# A nanobody against the toxin RelE

The target is the addiction module toxin RelE from Pseudomonadota.

Target sequence: MKLIWTPEAEKDRLDVLDYIAVDDPAAALRMNRVFQLAAERAATFPMAARAGDVPGTRELIPHPHYRLVYQIKGEAVWILGIIHTARQWPPAGDGTS

Starting nanobody, numbered sequentially: DVQLVESGGGVVQPGGSLRLSCVASGYIVEYNLQGWYRQAPGKEREKVAHIAPFGETEYADSAKGRFTISRDESKNTVYLQMNSLRPEDTAAYYCRALLMSNYREYWGQGTLVTVSS

Backbone model:
Amino acid sequence: MKLIWTPEAEKDRLDVLDYIAVDDPAAALRMNRVFQLAAERAATFPMAARAGDVPGTRELIPHPHYRLVYQIKGEAVWILGIIHTARQWPPAGDGTS
Amino acid sequence: DVQLVESGGGVVQPGGSLRLSCVASGYIVEYNLQGWYRQAPGKEREKVAHIAPFGETEYADSAKGRFTISRDESKNTVYLQMNSLRPEDTAAYYCRALLMSNYREYWGQGTLVTVSS
Repeated sequence: MKLIWTPEAEKDRLDVLDYIAVDDPAAALRMNRVFQLAAERAATFPMAARAGDVPGTRELIPHPHYRLVYQIKGEAVWILGIIHTARQWPPAGDGTS
Repeated sequence: DVQLVESGGGVVQPGGSLRLSCVASGYIVEYNLQGWYRQAPGKEREKVAHIAPFGETEYADSAKGRFTISRDESKNTVYLQMNSLRPEDTAAYYCRALLMSNYREYWGQGTLVTVSS
């Protein structure tokens, strides 16, 4: 399938790399490749990943610290964001998600 | 910076209709989750509806069949069309966004809806 990164997901990608590069520029380059390969795997096998916390989304965990959130729309896989794995869906008010 | 600004509240008679608007800035509505929540005086805040990335919707039982959540991506705006309004729909209505990029929630300041004769 086609692979599309939203502008917001591209910003996430750059923010993670900048964070890592402060201490270890070579590790930032390796993480960039990890993200790219994971996104390409999602485009190749879009149904293999687990369901995400938001309905209609799926999540890949290409690294212990990061999740890629994506959705299948039409003939494309859309990368919606990169989230730190410790981040949880925030609770809403009573009886809501 | 993320900002949500609601409008469209007011006073309406039972059986009437209102359309609420939530203008978003700092993110793209189509790629993220938005919802409408409400809080009546003395009550807990409750979900009314949400719209997921690319448009899948979900409604609370109290809203099904009467309310419709939608988006206009060209205006980066989320709507709640409220039909067949009842006095128990009287509440402050809040727009909520949940961003896929950081799993953070953002809220507007609310708009007041009063349904009374």

All structures and effects on binding described here are computed predictions, not laboratory measurements.

## The CDR loops at the target's strands and edges

The first trial is the binder mutation F54→Y, predicted to be strongly destabilizing for binding. In CDR2, F54 packs against the target's Q71, K73, W78 and L80, whereas the tyrosine variant cannot be placed reliably on the target. Tyrosine adds only a hydroxyl, which suggests that this site demands a close match in shape and polarity.

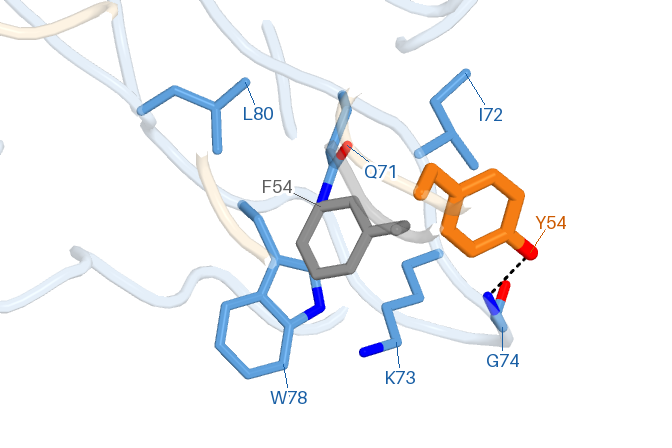
F54→Y near the target's Q71, K73, W78 and L80, with the old side chain gray, the new one orange and target residues blue. In every panel, a dashed line is a polar contact in that particular model; the text follows the consensus of the predictions, so the two can differ.

For L33→T in CDR1, the predicted verdict is much worse binding. Leucine only grazes the target's V54, yet threonine leaves the complex without a dependable arrangement. So faint a contact does not explain the loss; leucine may help support the binder's own loops.

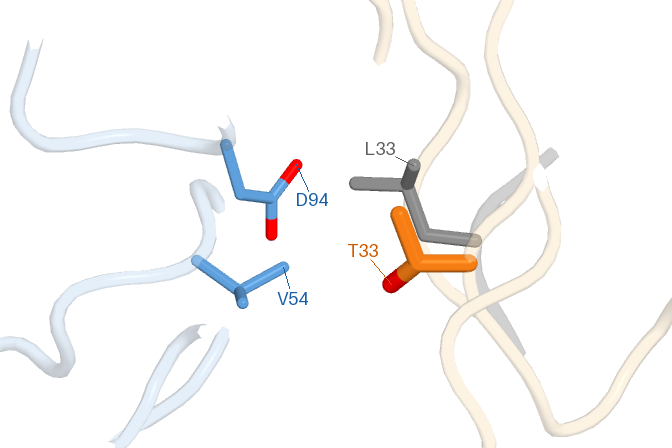
L33→T with the target's V54 and D94.

N102→I in CDR3 is computed to be unfavorable. Both residues hydrogen-bond through their backbone to the target's R87. Elsewhere, the binder's S101 gains packing on the target's E8, its I28 leaves P7, and its R104 moves away from the like-charged R87. These mixed changes offer no clear cause.

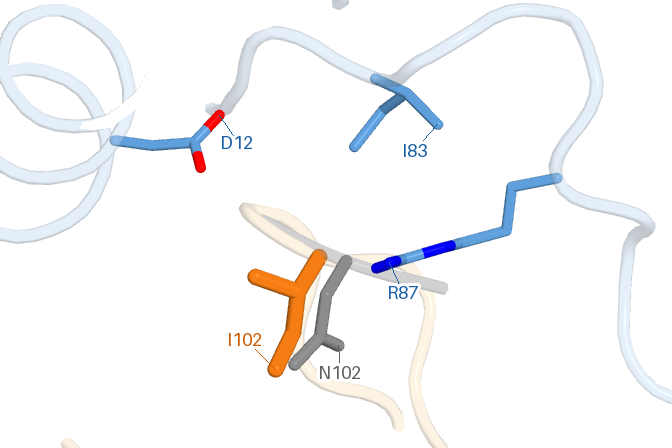
N102→I with the target's D12, I83 and R87.

The short version for E105→N, also in CDR3, is likely better binding. Glutamate packs on the target's P90, while asparagine has no consistent contact. The binder's L98 also leaves W89 and P90, and its N102 loses the backbone bond to R87. Lost contacts do not account for the gain, but N105 enters the parent sequence, the best design so far and the basis of the next trial.

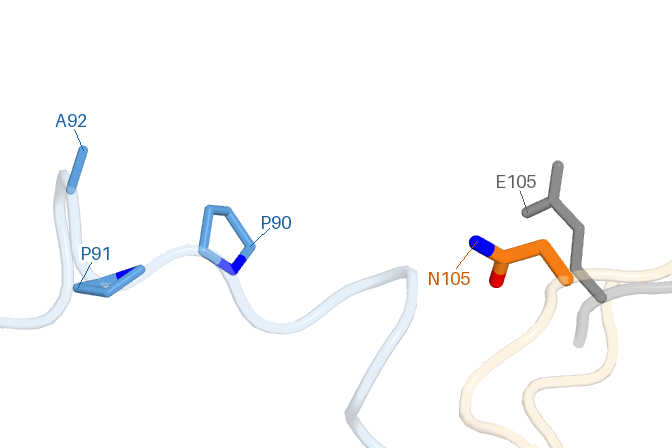
E105→N with the target's P90, P91 and A92.

A52→Y in CDR2 is predicted to stabilize binding greatly. Alanine hardly reaches the target's V54 and P55, but tyrosine packs on both. Its broad ring probably covers nonpolar loop surface that a methyl group leaves exposed. Y52 joins N105 in the parent sequence.

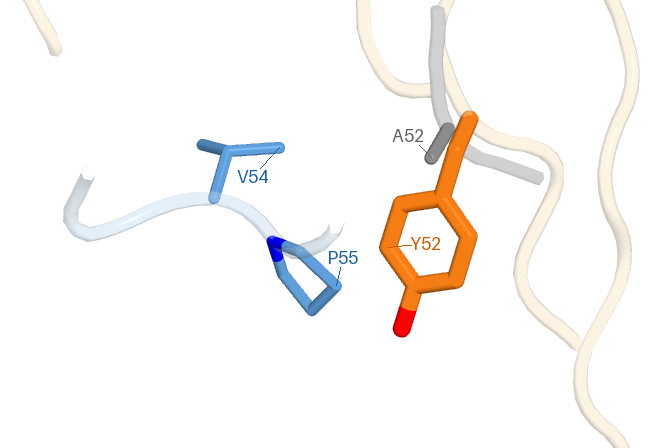
A52→Y with the target's V54 and P55.

## CDR3 and CDR1 around the target's E59, T6 and W78

With Y103→A in CDR3, modelled binding worsens. Tyrosine packs on the target's D53, V69 and I83 and hydrogen-bonds to E59. With alanine, the binder shifts: A103 lies against I83, R87 and W89, the binder's L98 and M100 gain packing around W89, and its S101 loses a hydrogen bond to the target's D12. The new contacts apparently cannot replace a long ring with a polar tip.

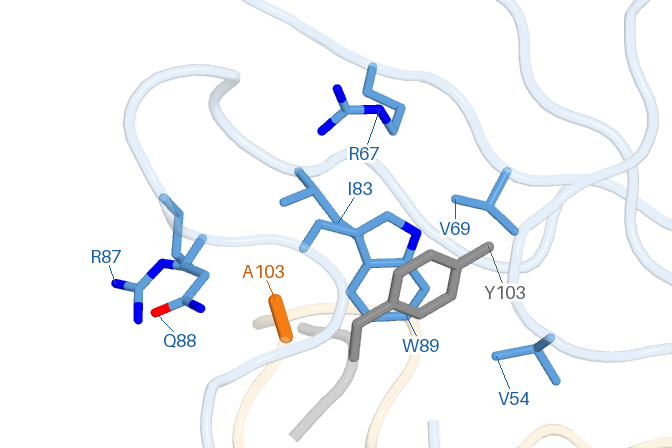
Y103→A with the target's V69, I83, R87 and W89.

Y31→H in CDR1 is predicted to be highly unfavorable. Tyrosine packs on the target's T6 and W78. Histidine keeps T6 and both packs on and hydrogen-bonds to E8, but it gives up W78, and the binder's S101 again loses D12. Packing on the tryptophan seems to be worth more than the new polar contact.

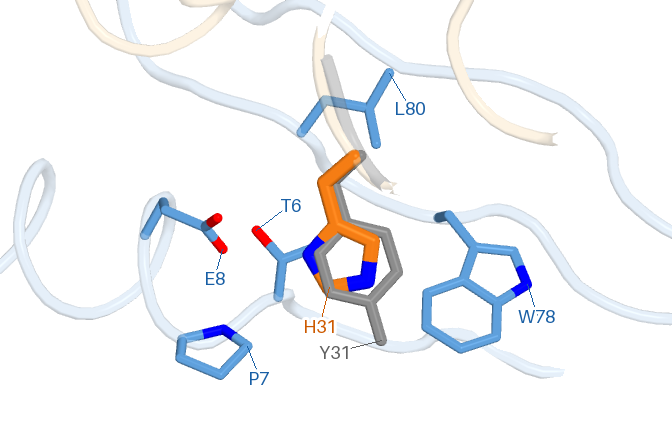
Y31→H with the target's T6, E8 and W78.

R104→S in CDR3 likely leaves binding about the same. Neither side chain has a lasting contact with the target, which fits that result. The binder's L98 regains W89 and its N102 hydrogen-bonds to the backbone of I82 and H84, without any clear benefit. The parent sequence keeps R104.

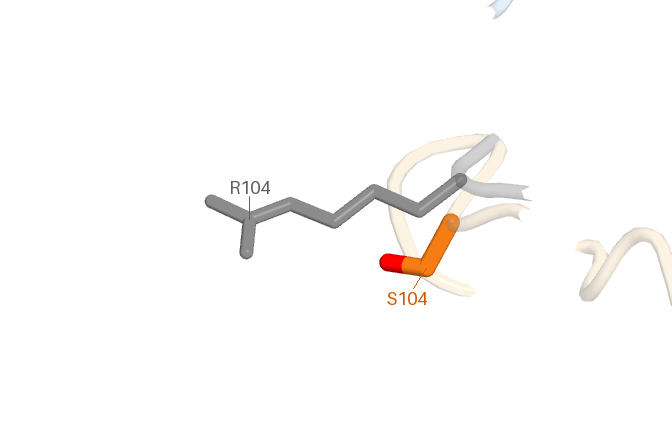
R104→S, with the parent binder laid onto the variant's pose and no target residue close enough to draw.

## CDR2 and CDR1 around the target's L80 and E8

P53→A in CDR2 is predicted to be severely destabilizing for binding. The binder's proline packs on the target's L80, whereas alanine just brushes L80 and Q71. Proline also restricts the backbone, so it may both supply nonpolar surface and hold the binder's neighboring Y52 and F54 in place.

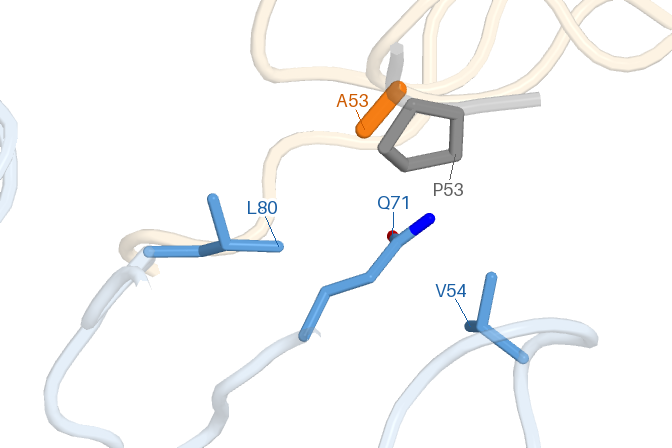
P53→A with the target's V54, Q71 and L80.

The computed verdict on the binder's F54→W is far worse binding. Phenylalanine's packing on the target's Q71, K73, W78 and L80 gives way to an uncertain binding arrangement. As with tyrosine, being aromatic is not enough, and the larger indole may not fit.

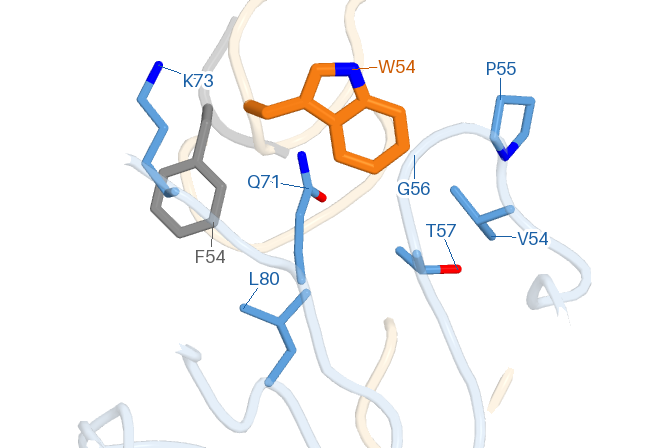
F54→W, with the variant laid onto the parent's pose, near the target's P55, Q71, K73 and L80.

N32→F in CDR1 comes out as very unfavorable in the prediction. Asparagine hydrogen-bonds to the target's E8, and the phenylalanine variant finds no reliable placement. A bulky ring with no hydrogen-bond donor is plausibly a poor neighbor for that carboxylate.

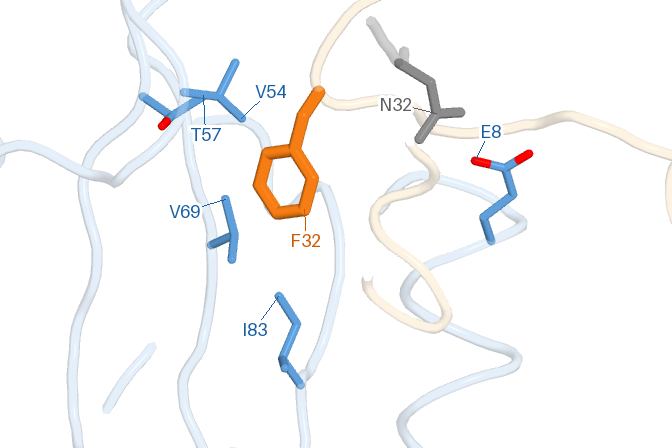
N32→F, with the variant laid onto the parent's pose, near the target's E8, V54, V69 and I83.

## CDR3 near the target's D12 and I83

For N102→F, expect better binding. In the current parent sequence, asparagine makes only glancing contact with the target's I83. Phenylalanine packs on D12, V16, I82, I83 and W89, and forms a backbone-to-backbone hydrogen bond with I82. The binder's M100 also gains V69, and its Y103 gains R87.

Isoleucine fared worse here, so hydrophobicity alone is an unlikely explanation. The ring's reach and flat shape may matter, although the two trials use different parents. F102 is carried forward with Y52 and N105.

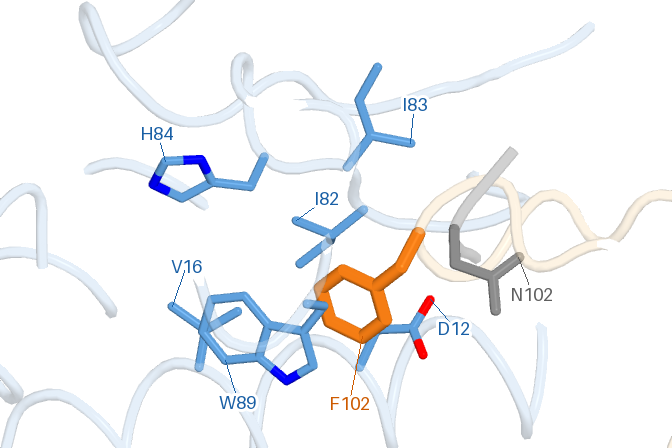
N102→F with the target's D12, V16, I82, I83 and W89.

## CDR2 at the target's W78 and P55

The binder's F54→L is modelled as strongly destabilizing for binding. Leucine retains the target's Q71, K73 and W78 and adds a backbone hydrogen bond to K73, while the binder's R104 bonds to the backbone of W89. However, phenylalanine's packing on L80 is gone. A smaller, branched side chain seems unable to fill the whole site.

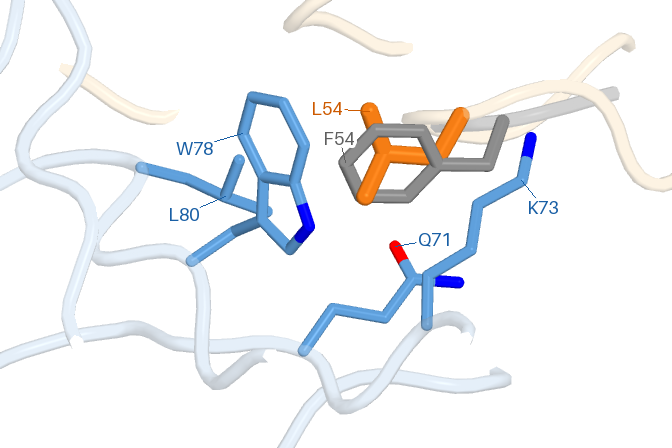
F54→L with the target's Q71, K73, W78 and L80.

With F54→E, predicted binding worsens sharply. Phenylalanine spans the target's Q71, K73, W78 and L80, but the glutamate variant has no trustworthy docked position. Although K73 offers an opposite charge, a carboxylate is probably ill suited to lying against W78 and L80. Every replacement tried points to a preference for the plain phenyl ring.

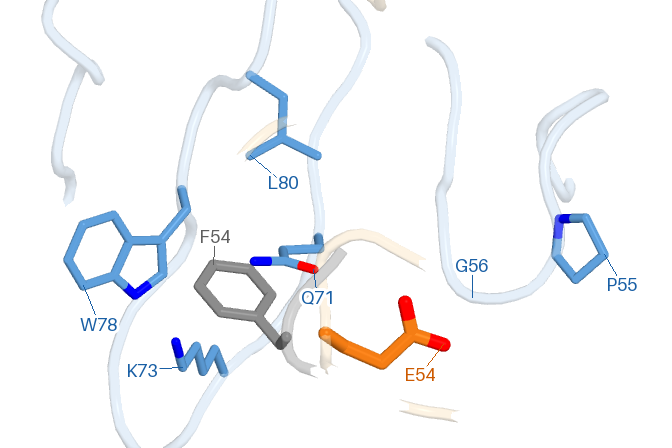
F54→E with the target's Q71, K73, W78 and L80.

Y52→R is computed to be unfavorable. Tyrosine packs on the target's V54 and P55, while arginine holds only P55, and the binder's L33 loses V54 too. Together with the alanine comparison, this suggests that covering V54 matters, and that a ring does it better than a flexible, charged chain.

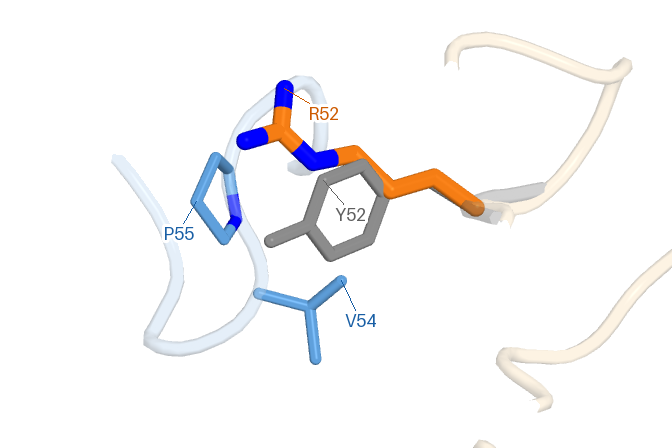
Y52→R with the target's V54 and P55.

## CDR1 at the target's E8 and T6

The short version for I28→T is likely no real change. Both binder residues hydrogen-bond to the target's E8 through their backbone, and threonine trades isoleucine's packing on E8 for a side-chain hydrogen bond. The exchange appears even, and the parent sequence keeps I28.

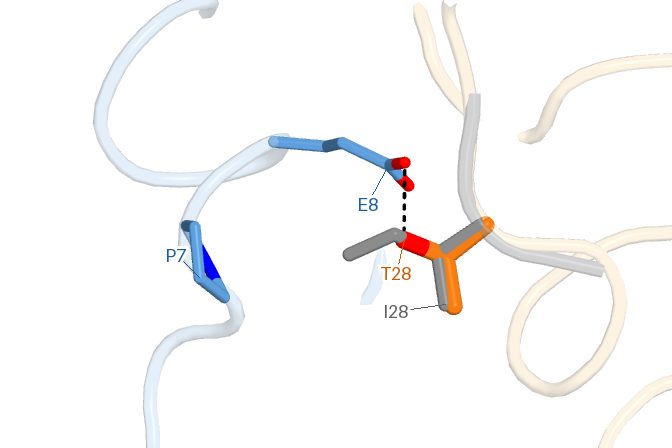
I28→T with the target's P7 and E8.

Y31→I is predicted to destabilize binding greatly. The binder's tyrosine now packs on the target's T6, W78 and L80, while the isoleucine variant yields no convincing complex. Taken with histidine, this suggests that neither a smaller ring nor a branched hydrocarbon can cover this surface as tyrosine does.

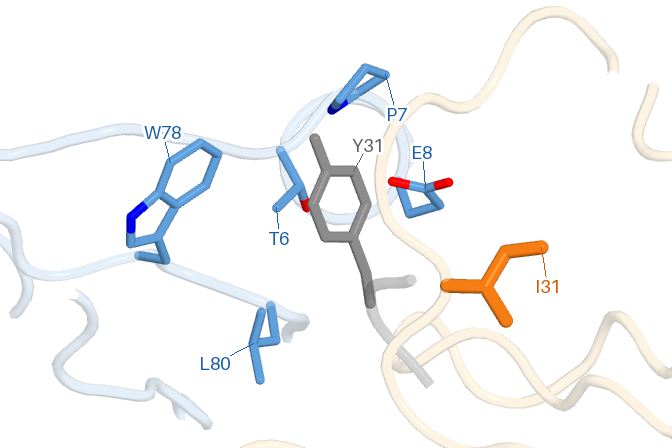
Y31→I with the target's T6, W78 and L80.

## The whole interface

The best design carries A52→Y + N102→F + E105→N. It is predicted to bind far better than the starting nanobody, and its interface is modelled with confidence.

Final sequence: DVQLVESGGGVVQPGGSLRLSCVASGYIVEYNLQGWYRQAPGKEREKVAHIYPFGETEYADSAKGRFTISRDESKNTVYLQMNSLRPEDTAAYYCRALLMSFYRNYWGQGTLVTVSS

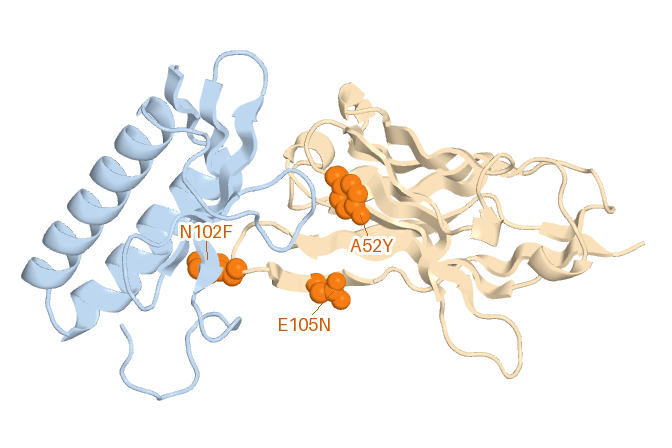
The final complex, with the target pale blue, the binder pale orange and the side chains that differ from the start as orange spheres.

The predictions favor aromatic side chains matched to each patch of RelE. The target's W78 and L80 are best served by the binder's Y31 and F54, with P53 alongside. The target's V54 and P55 suit tyrosine at binder position 52. In CDR3, F102 reaches the target's V16, I82, I83 and W89, while Y103 packs on V69 and I83 and bonds to E59.

Around these rings, the predictions favor keeping the binder's N32 as a hydrogen-bond partner for the target's E8, and keeping L33 beside V54. Asparagine is preferred to glutamate at binder position 105, for reasons the contacts leave open. Positions 28 and 104 tolerate the small polar replacements tried.

The changes to avoid, by these predictions, are shrinking the aromatic residues, enlarging F54, putting charge at binder positions 52 or 54, removing P53 and placing a bulky nonpolar group at 32. In these models, an extra hydrogen bond does not make up for lost packing on the target's W78 or L80.